The target is the probable chemoreceptor glutamine deamidase CheD from Betaproteobacteria.

Target sequence: MTVPPATLFPEDARSQPLTEVFLNPGEFHFGGGRTRIRTLLGSCVAISLWHPQRHIGGLCHYMLPSRSGKPVTPPDGRYADEALALFDAAIRRAGCRPEEFVAKVFGGGNMFPGREAKAGLEVGMRNIEQAEALLKARRIPILARHLGGDGHRKLVFDLWSGDAWLAFQEAPRDPTRTHL

Starting nanobody, numbered sequentially along the chain: EVQLVESGGGVVQPGGSLRLSCAASGFTSNSADMYWYRQAAGIERELIAYIYSDGDASYVDSVKGRFTISRDNSENTMYLQMNSLRAEDTGLYYCAREAEITGSMVLLSIDALHWGQGTLVTVSS

The predicted pose of the binder on its target:
Amino acid sequence: MTVPPATLFPEDARSQPLTEVFLNPGEFHFGGGRTRIRTLLGSCVAISLWHPQRHIGGLCHYMLPSRSGKPVTPPDGRYADEALALFDAAIRRAGCRPEEFVAKVFGGGNMFPGREAKAGLEVGMRNIEQAEALLKARRIPILARHLGGDGHRKLVFDLWSGDAWLAFQEAPRDPTRTHL
Amino acid sequence: EVQLVESGGGVVQPGGSLRLSCAASGFTSNSADMYWYRQAAGIERELIAYIYSDGDASYVDSVKGRFTISRDNSENTMYLQMNSLRAEDTGLYYCAREAEITGSMVLLSIDALHWGQGTLVTVSS
């Protein structure tokens, strides 16, 4: 399923080349320029941060809110709190403060609706709650959300504009479940 | 159909006060984050204050201590109390609300927020 409109960039000889990045679960990207970041989300959550004046930012893709063991250095982007620590470090290296950024939050879906879906729903919900808490602690406003629901998401995030495109694919409905 | 309607703008002298209101209707939830943006002539809209669904608020440095945002979830209304107004506070003030995104294919830009029509604030002697 293709998400973005094809014509978001001028085709001129002076445009910088488009850099394309695919984020797997646990991966993290921060930078600038003409970078397009793509990812796929089930119960995982992606957070985009974007600086409206500097036109820099990034995307993370975490799977779980936190881990119970001692953290390993460097931070592991599979966990929300550590993904935000990766952002903190990148923002500091860029000479910025976290509250100068704006956020968009995506994911936390339930890939398998039905009786076996309860664990997936709970993980998705916890990932959503953790994103909100971590961003509020940093005083980063969330300007757009597309969260929860039964299905998965294809996400495209363009670093130069802060724009995101999303395709949401609903999971097949379990017909035996609807009559309670 | 969703609506945001701002009111309370007007002309005020420097040092004066105004209270803006934003009434929301037609939304499926009254638990969304809400925002005040400001646009001076020739400049892009800038976020100046926002309020979480639980009533916690945040402000940019240029308005801290002078502006207070609040909300009444039972009335689905947000307010901006503006004190100690300065000439540089002149502009269009927009209420914005977190998007209710329901489509299967969506473009999420700043235009994807739900926006009011704006209310003009003029600070001049």
């Amino acid at each position: 399923m293709t998400v973005p409109p094809a014509t978001l960039f001028p085709e001129d000889a002076r445009s910088q080349p488009l850099t394309e990045v695919f984020l797997n679960p646990g991966e993290f990207h921060f930078g600038g320029g003409r970078t397009r970041i793509r990812t796929l989300l089930g119960s995982c959550v992606a957070i985009s941060l974007w600086h409206p004046q500097r036109h820099i930012g990034g995307l993370c893709h975490y799977m779980l809110p936190s881990r119970s063991g001692k953290p390993v250095t460097p931070p592991d982007g599979r966990y929300a709190d550590e993904a935000l620590a990766l952002f903190d470090a990148a923002i500091r290296r860029a000479g910025c403060r976290p509250e100068e950024f704006v956020a968009k939050v995506f994911g936390g879906g339930n890939m398998f609706p039905g009786r076996e879906a309860k664990a997936g729903l709970e993980v998705g919900m916890r990932n959503i709650e953790q994103a909100e808490a971590l961003l509020k602690a940093r005083r980063i406003p969330i300007l757009a959300r597309h969260l929860g629901g039964d299905g998965h998401r294809k996400l495209v995030f363009d670093l130069w504009s802060g724009d995101a495109w999303l395709a949401f694919q609903e999971a097949p409905r379990d017909p035996t479940r609807t009559h309670l | 159909e969703v609506q945001l309607v701002e009111s309370g703008g007007g002309v005020v002298q420097p040092g004066g006060s105004l209270r803006l209101s934003c009434a929301a209707s037609g939304f499926t939830s009254n638990s969304a984050d809400m925002y005040w943006y400001r646009q001076a002539a020739g400049i892009e809209r800038e976020l100046i204050a926002y309020i979480y669904s639980d009533g916690d608020a945040s402000y940019v440095d240029s308005v801290k201590g002078r502006f207070t945002i609040s909300r009444d979830n039972s009335e689905n209304t947000m307010y901006l109390q503006m004190n100690s107004l300065r000439a540089e506070d002149t502009g269009l003030y927009y209420c914005a609300r977190e998007a209710e995104i329901t489509g299967s294919m969506v473009l999420l830009s700043i235009d994807a927020l739900h926006w009011g029509q704006g209310t003009l604030v003029t600070v001049s002697s």

All structures and binding effects here are computed predictions, which only experiments could confirm.

## Mutant 1

What does p.Tyr35Phe/p.Asp56Lys, in CDR1 and CDR2, do to the starting binder?

Result: The pair is predicted to be tolerated, with little change, and the start remains the running best. Phe35 packs against target Pro141 and Leu143 but lacks the hydroxyl that bonded to the target's Ile142 backbone. Lys56 loses the salt bridge to target Lys136. New contacts from binder Tyr52 and Ala99 may compensate.

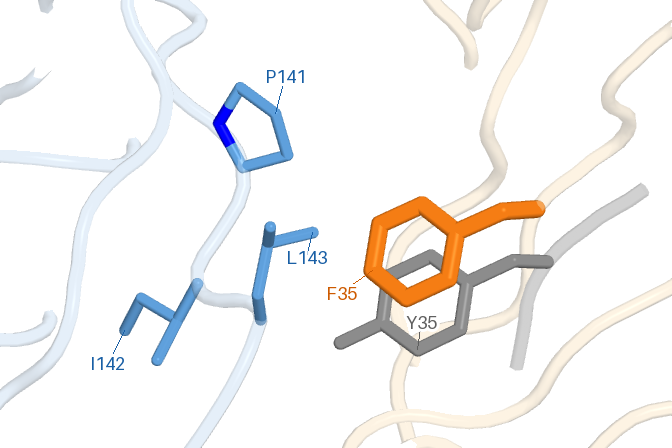
p.Tyr35Phe beside target Pro141, Ile142 and Leu143, with the old side chain gray, the new one orange and target residues blue. In every panel, a dashed line is a polar contact in that particular model; only those that persist from model to model count as bonds in the text.

## Mutant 2

How does p.Ser104Gly in CDR3 fare?

Result: Predicted affinity decreases. Ser104 made a backbone hydrogen bond with target Phe168, and the mutant cannot be placed reliably. Glycine could make the same bond, so its flexibility may be the problem.

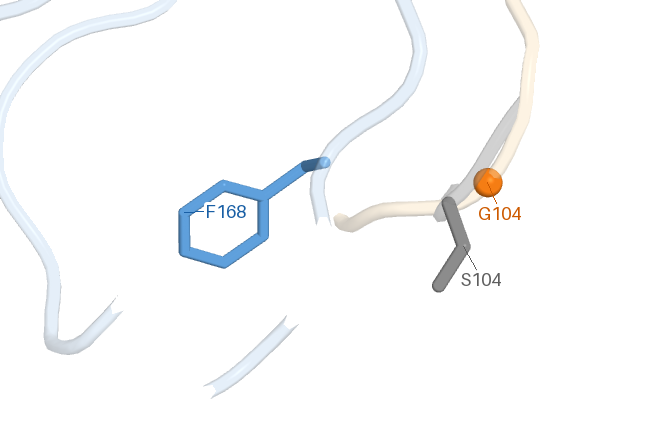
p.Ser104Gly beside target Phe168.

## Mutant 3

What follows from p.Ile101Thr/p.Ser104Trp, both in CDR3?

Result: A large predicted loss. Ile101 lay against target His146 and Ser104 paired with target Phe168; now no convincing complex forms. Lost hydrophobic packing or tryptophan's bulk could be responsible.

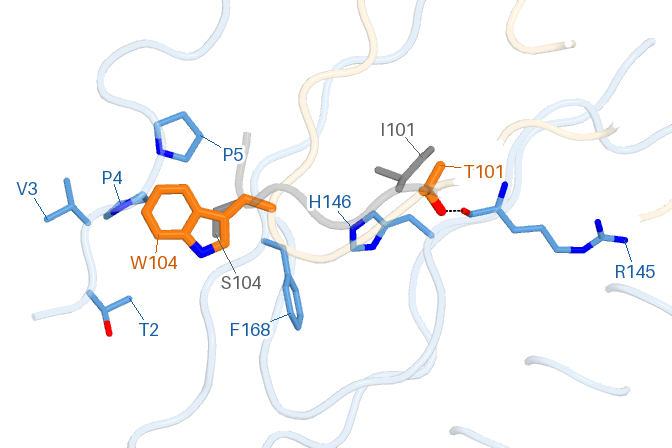
p.Ile101Thr/p.Ser104Trp with target Arg145, His146, Phe168 and residues near the target's N-terminus.

## Mutant 4

What happens with p.Asp54Gln in CDR2?

Result: The mutant is far less likely to bind, by the model. Asp54 formed a salt bridge with target Lys136, which neutral glutamine cannot reproduce. The mutant's placement is uncertain, but the missing charge is a plausible cause.

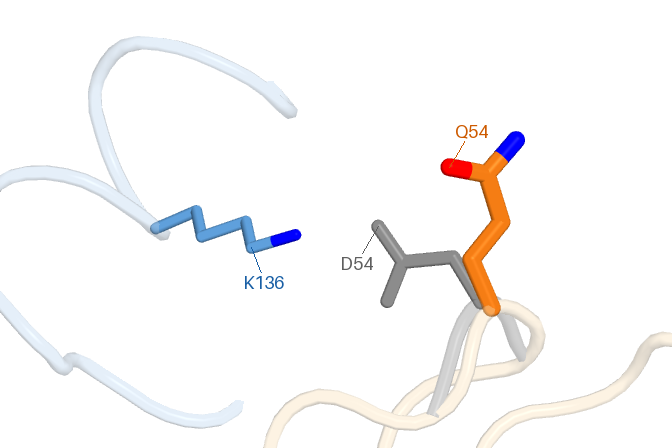
p.Asp54Gln overlaid on the earlier design's pose, beside target Lys136.

## Mutant 5

How does p.Ile110Arg in CDR3 compare with the start?

Result: It comes out ahead in the prediction and becomes the running best. Ile110 had no consistent partner, and Arg110 only grazes target Trp50 and Asp163, which explains little. The benefit may be indirect: binder Ala99 gains a backbone hydrogen bond to target Leu143, and binder Gly103 one to target His146.

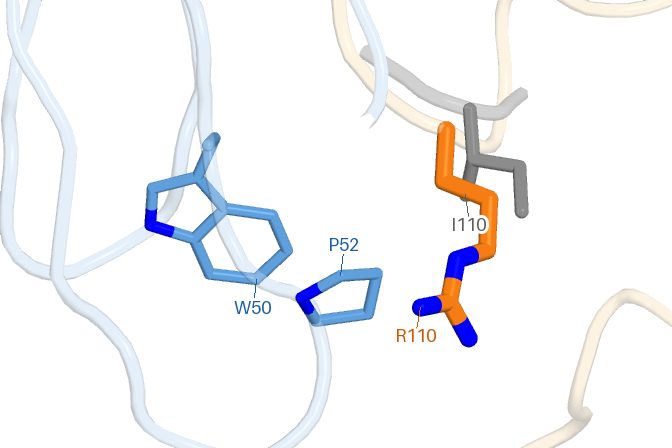
p.Ile110Arg near target Trp50 and Pro52.

## Mutant 6

With Arg110 carried forward, what does p.Tyr52Ala in CDR2 do?

Result: Predicted affinity decreases sharply. The tyrosine ring rested against target Lys136, and with alanine the model finds no dependable binding position. A methyl group probably covers too little of this surface.

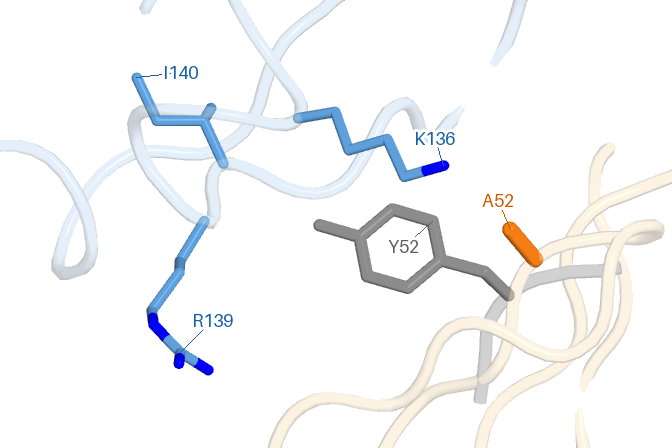
p.Tyr52Ala with target Lys136, Arg139 and Ile140.

## Mutant 7

How does the CDR3 pair p.Ile101Gln/p.Arg110Tyr perform?

Result: It comes out behind in the prediction. Tyr110 settles against target Trp50, Pro52, Val102 and Leu143, but Gln101 only brushes target His146, where isoleucine packed. That loss may outweigh the added contacts, although neither mutation is tested alone.

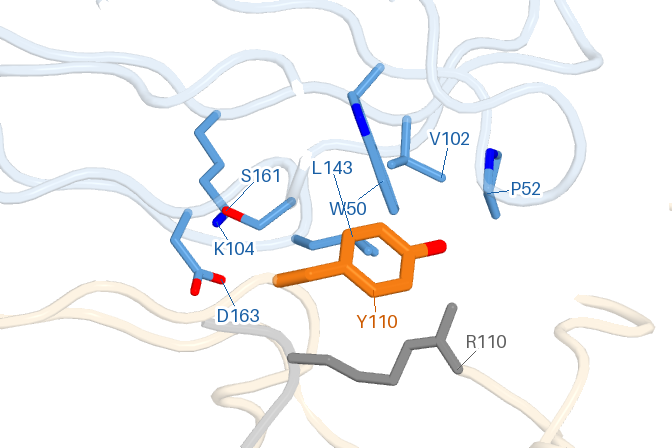
p.Arg110Tyr among target Trp50, Pro52, Val102, Leu143 and Asp163.

## Mutant 8

What is the effect of p.Asp33Ile in CDR1?

Result: A predicted gain, so Ile33 joins the running best. The position trades a salt bridge with target Arg145 for packing against target Ile142, while binder Tyr35 gains contact with target Pro141. A nonpolar side chain seems to suit this hydrophobic patch better than a charge, which is costly to remove from water.

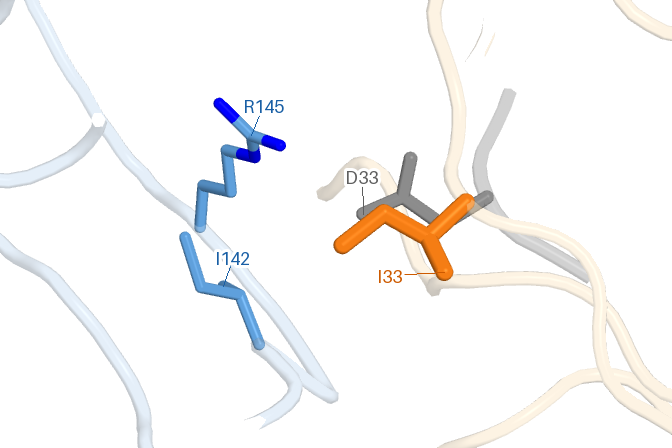
p.Asp33Ile beside target Ile142 and Arg145.

## Mutant 9

Staying in CDR1, what about p.Ile33Val/p.Tyr35Asn?

Result: The pair is predicted to be damaging. Val33 scarcely reaches target Ile142. Asn35 loses tyrosine's hydrogen bond to that residue's backbone and its packing against target Pro141 and Leu143. Both replacements are smaller and probably leave the patch underfilled.

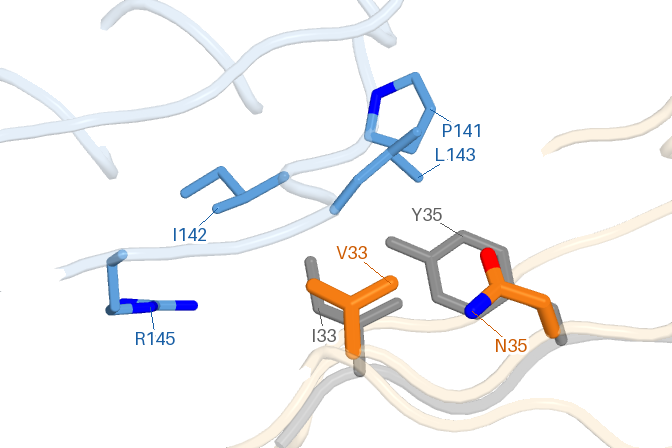
p.Ile33Val/p.Tyr35Asn with target Pro141, Ile142, Leu143 and Arg145.

## Mutant 10

What does p.Tyr52Trp/p.Leu107Trp, in CDR2 and CDR3, bring?

Result: Predicted affinity increases, and both mutations enter the running best. Trp52 keeps tyrosine's contact with target Lys136 and extends to target Glu132 and Ile142. Trp107 covers target Asp163 as well as Trp165, leucine's partner. Broader rings plausibly improve packing, though their separate contributions are unknown.

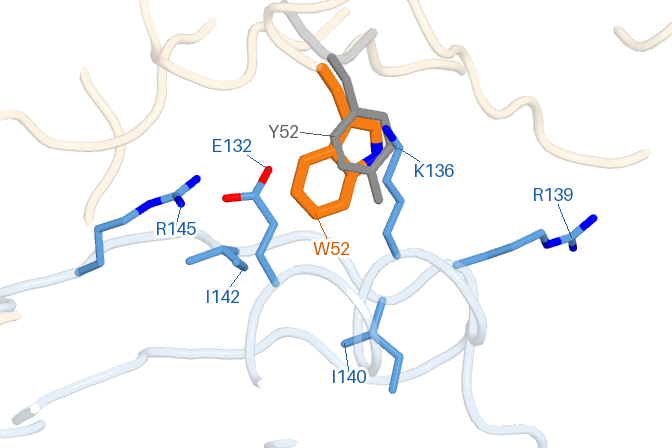
p.Tyr52Trp with target Glu132, Lys136 and Ile142.

## Mutant 11

How does the binder respond to p.Leu108Asp/p.Arg110Gln in CDR3?

Result: It falls far behind in the prediction. Leu108 nestled among target Lys104, Phe106 and Ala144; aspartate gives this up and brings a negative charge near target Asp163. Gln110 contacts that same target aspartate but loses arginine's packing around target Trp50. Lost packing and charge repulsion probably both contribute.

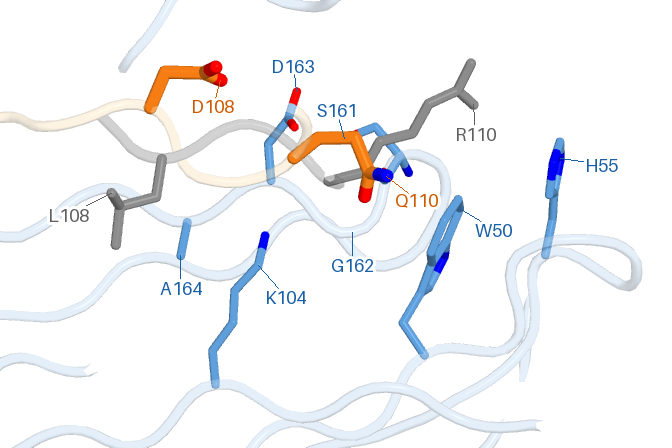
p.Leu108Asp/p.Arg110Gln near target Trp50, Lys104, Asp163 and Ala164.

## Mutant 12

What is expected of p.Trp107Asn/p.Ser109Gly in the same loop?

Result: Binding is less likely, by the model. Asn107 still meets target Trp165 but no longer target Asp163, while Gly109 preserves the backbone hydrogen bond to target Lys104. A smaller contact surface, a looser loop or both could explain it.

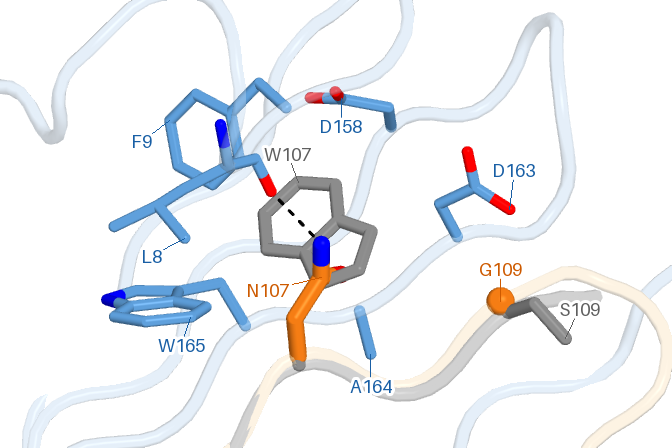
p.Trp107Asn/p.Ser109Gly with target Asp163, Ala164 and Trp165.

## Mutant 13

Where does p.Tyr35Ile/p.Glu98Asp, in CDR1 and CDR3, leave the binder?

Result: With a large predicted loss. Ile35 only skims target Leu143, without tyrosine's packing or hydrogen bond. Asp98 retains the salt bridge to target Arg145 but not glutamate's packing against it, and the binder shifts. Reach may matter at both positions.

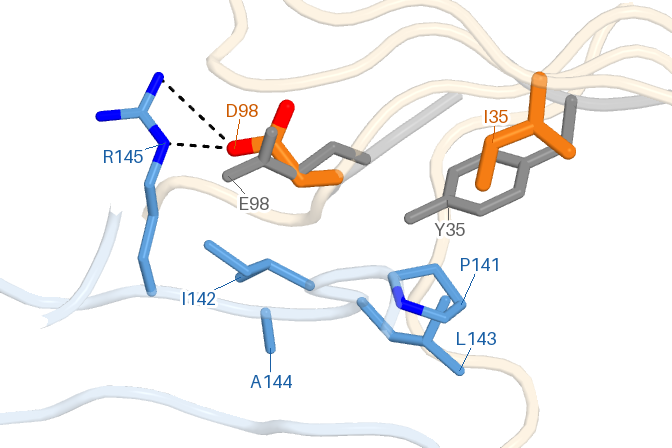
p.Tyr35Ile/p.Glu98Asp along target Pro141 to Arg145.

## Mutant 14

What comes of p.Asp54Ser/p.Glu98Arg, in CDR2 and CDR3?

Result: This is predicted to be severely damaging. Asp54 and Glu98 formed salt bridges with target Lys136 and Arg145 respectively, and no trustworthy arrangement emerges without them. Serine removes one attraction, and arginine probably turns the other into repulsion.

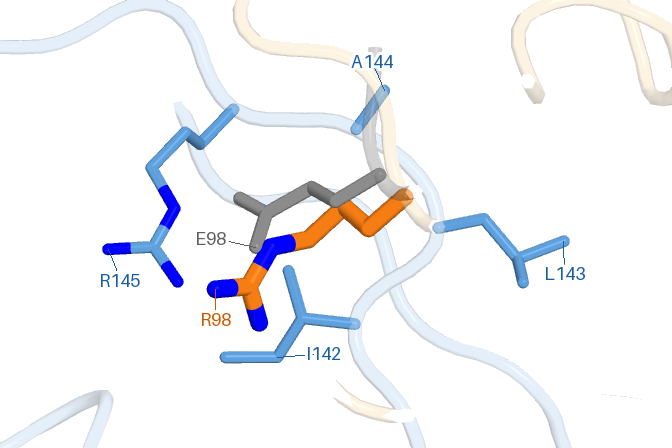
p.Glu98Arg beside target Ile142 to Arg145.

## Mutant 15

How does p.Trp107Phe/p.Ser109Pro in CDR3 turn out?

Result: It is predicted to be advantageous and becomes the running best. Local contacts persist, so they do not explain why: Phe107 lies against target Asp163 and Trp165, and Pro109 keeps the backbone bond to target Lys104. Proline may steady the loop. Farther away, binder Asp56 switches its salt bridge from target Lys136 to Arg139, which also gains hydrogen bonds from binder Ala57 and Ser58.

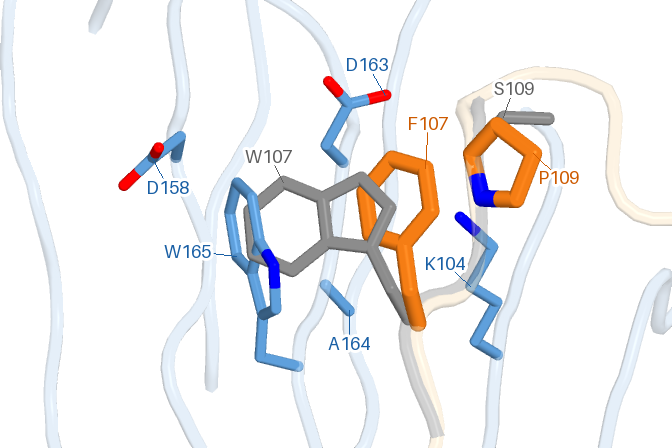
p.Trp107Phe/p.Ser109Pro with target Lys104, Asp163 and Trp165.

## Mutant 16

What does p.Ser104Val/p.Phe107Asn do in CDR3?

Result: Predicted affinity decreases. Val104 maintains serine's backbone bond and packing with target Phe168, whereas Asn107 hardly reaches target Trp165 and leaves target Asp163. The missing ring is the likelier cause, though valine may contribute.

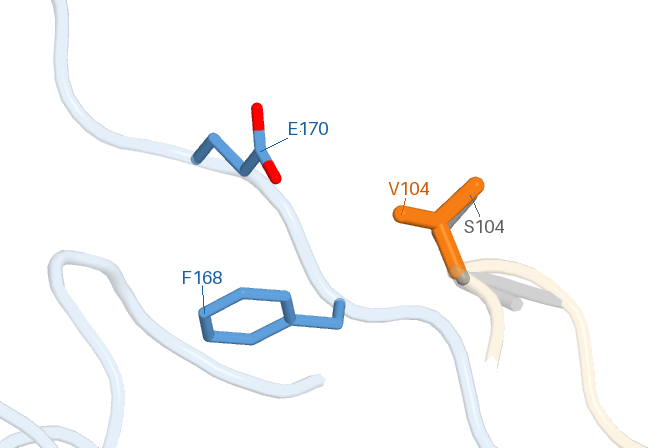
p.Ser104Val beside target Phe168 and Glu170.

## Mutant 17

How does the CDR3 pair p.Glu98Gln/p.Leu108Phe compare with the running best?

Result: It comes out behind in the prediction. Gln98 still lies against target Arg145 but cannot form a salt bridge, although binder Glu100 supplies one. Phe108 extends leucine's contacts to target His146 and Leu166, while binder Ile33 and Trp52 lose some packing. The lost charge or the added bulk may offset the new contacts.

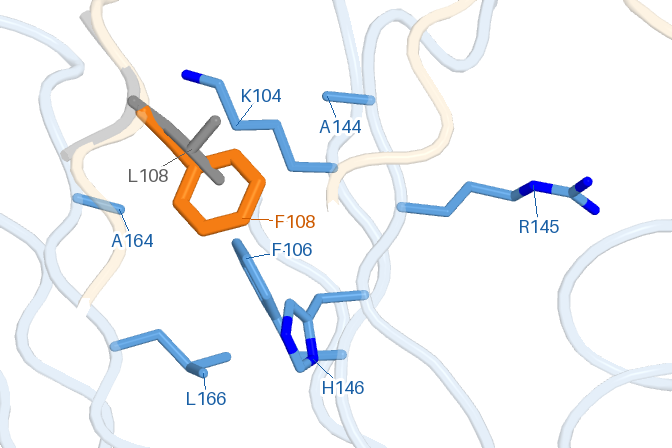
p.Leu108Phe among target Lys104, Phe106, Ala144, His146, Ala164 and Leu166.

## The overall best

Mutant 15 is the overall best, far more likely to bind than the start, by the model. Relative to the start, it carries p.Asp33Ile/p.Tyr52Trp/p.Leu107Phe/p.Ser109Pro/p.Ile110Arg.

Final sequence: EVQLVESGGGVVQPGGSLRLSCAASGFTSNSAIMYWYRQAAGIERELIAYIWSDGDASYVDSVKGRFTISRDNSENTMYLQMNSLRAEDTGLYYCAREAEITGSMVFLPRDALHWGQGTLVTVSS

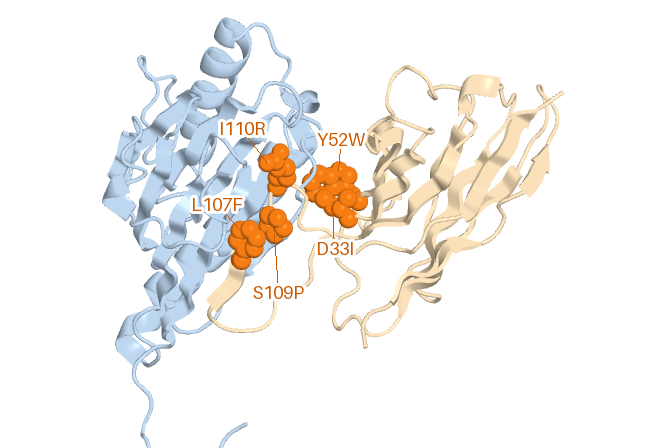
The final complex, with the target pale blue, the binder pale orange and side chains that differ from the start as orange spheres.

## What this target wants

The predictions favor hydrophobic cover flanked by acidic side chains. Binder Ile33 and Tyr35 cover the target's Pro141 to Leu143 loop, and a large aromatic at binder position 52 rests on the neighboring helix. Binder Asp54 and Glu98 pair with target Lys136 and Arg145; binder Asp56 appears more dispensable.

In CDR3, the backbones of binder Ser104, Val106 and Leu108 pair with the target strand at Phe168, Leu166 and Ala164. The favored loop has isoleucine at 101, an aromatic at 107 against target Trp165, leucine at 108 against target Phe106, then proline and arginine.

The predictions argue against glycine at binder position 104, alanine at 52 and removing the charge at 54. Paired mutations also caution, less directly, against shrinking 35, shortening or neutralizing 98, reversing its charge, and placing polar residues at 101, asparagine at 107 or aspartate at 108.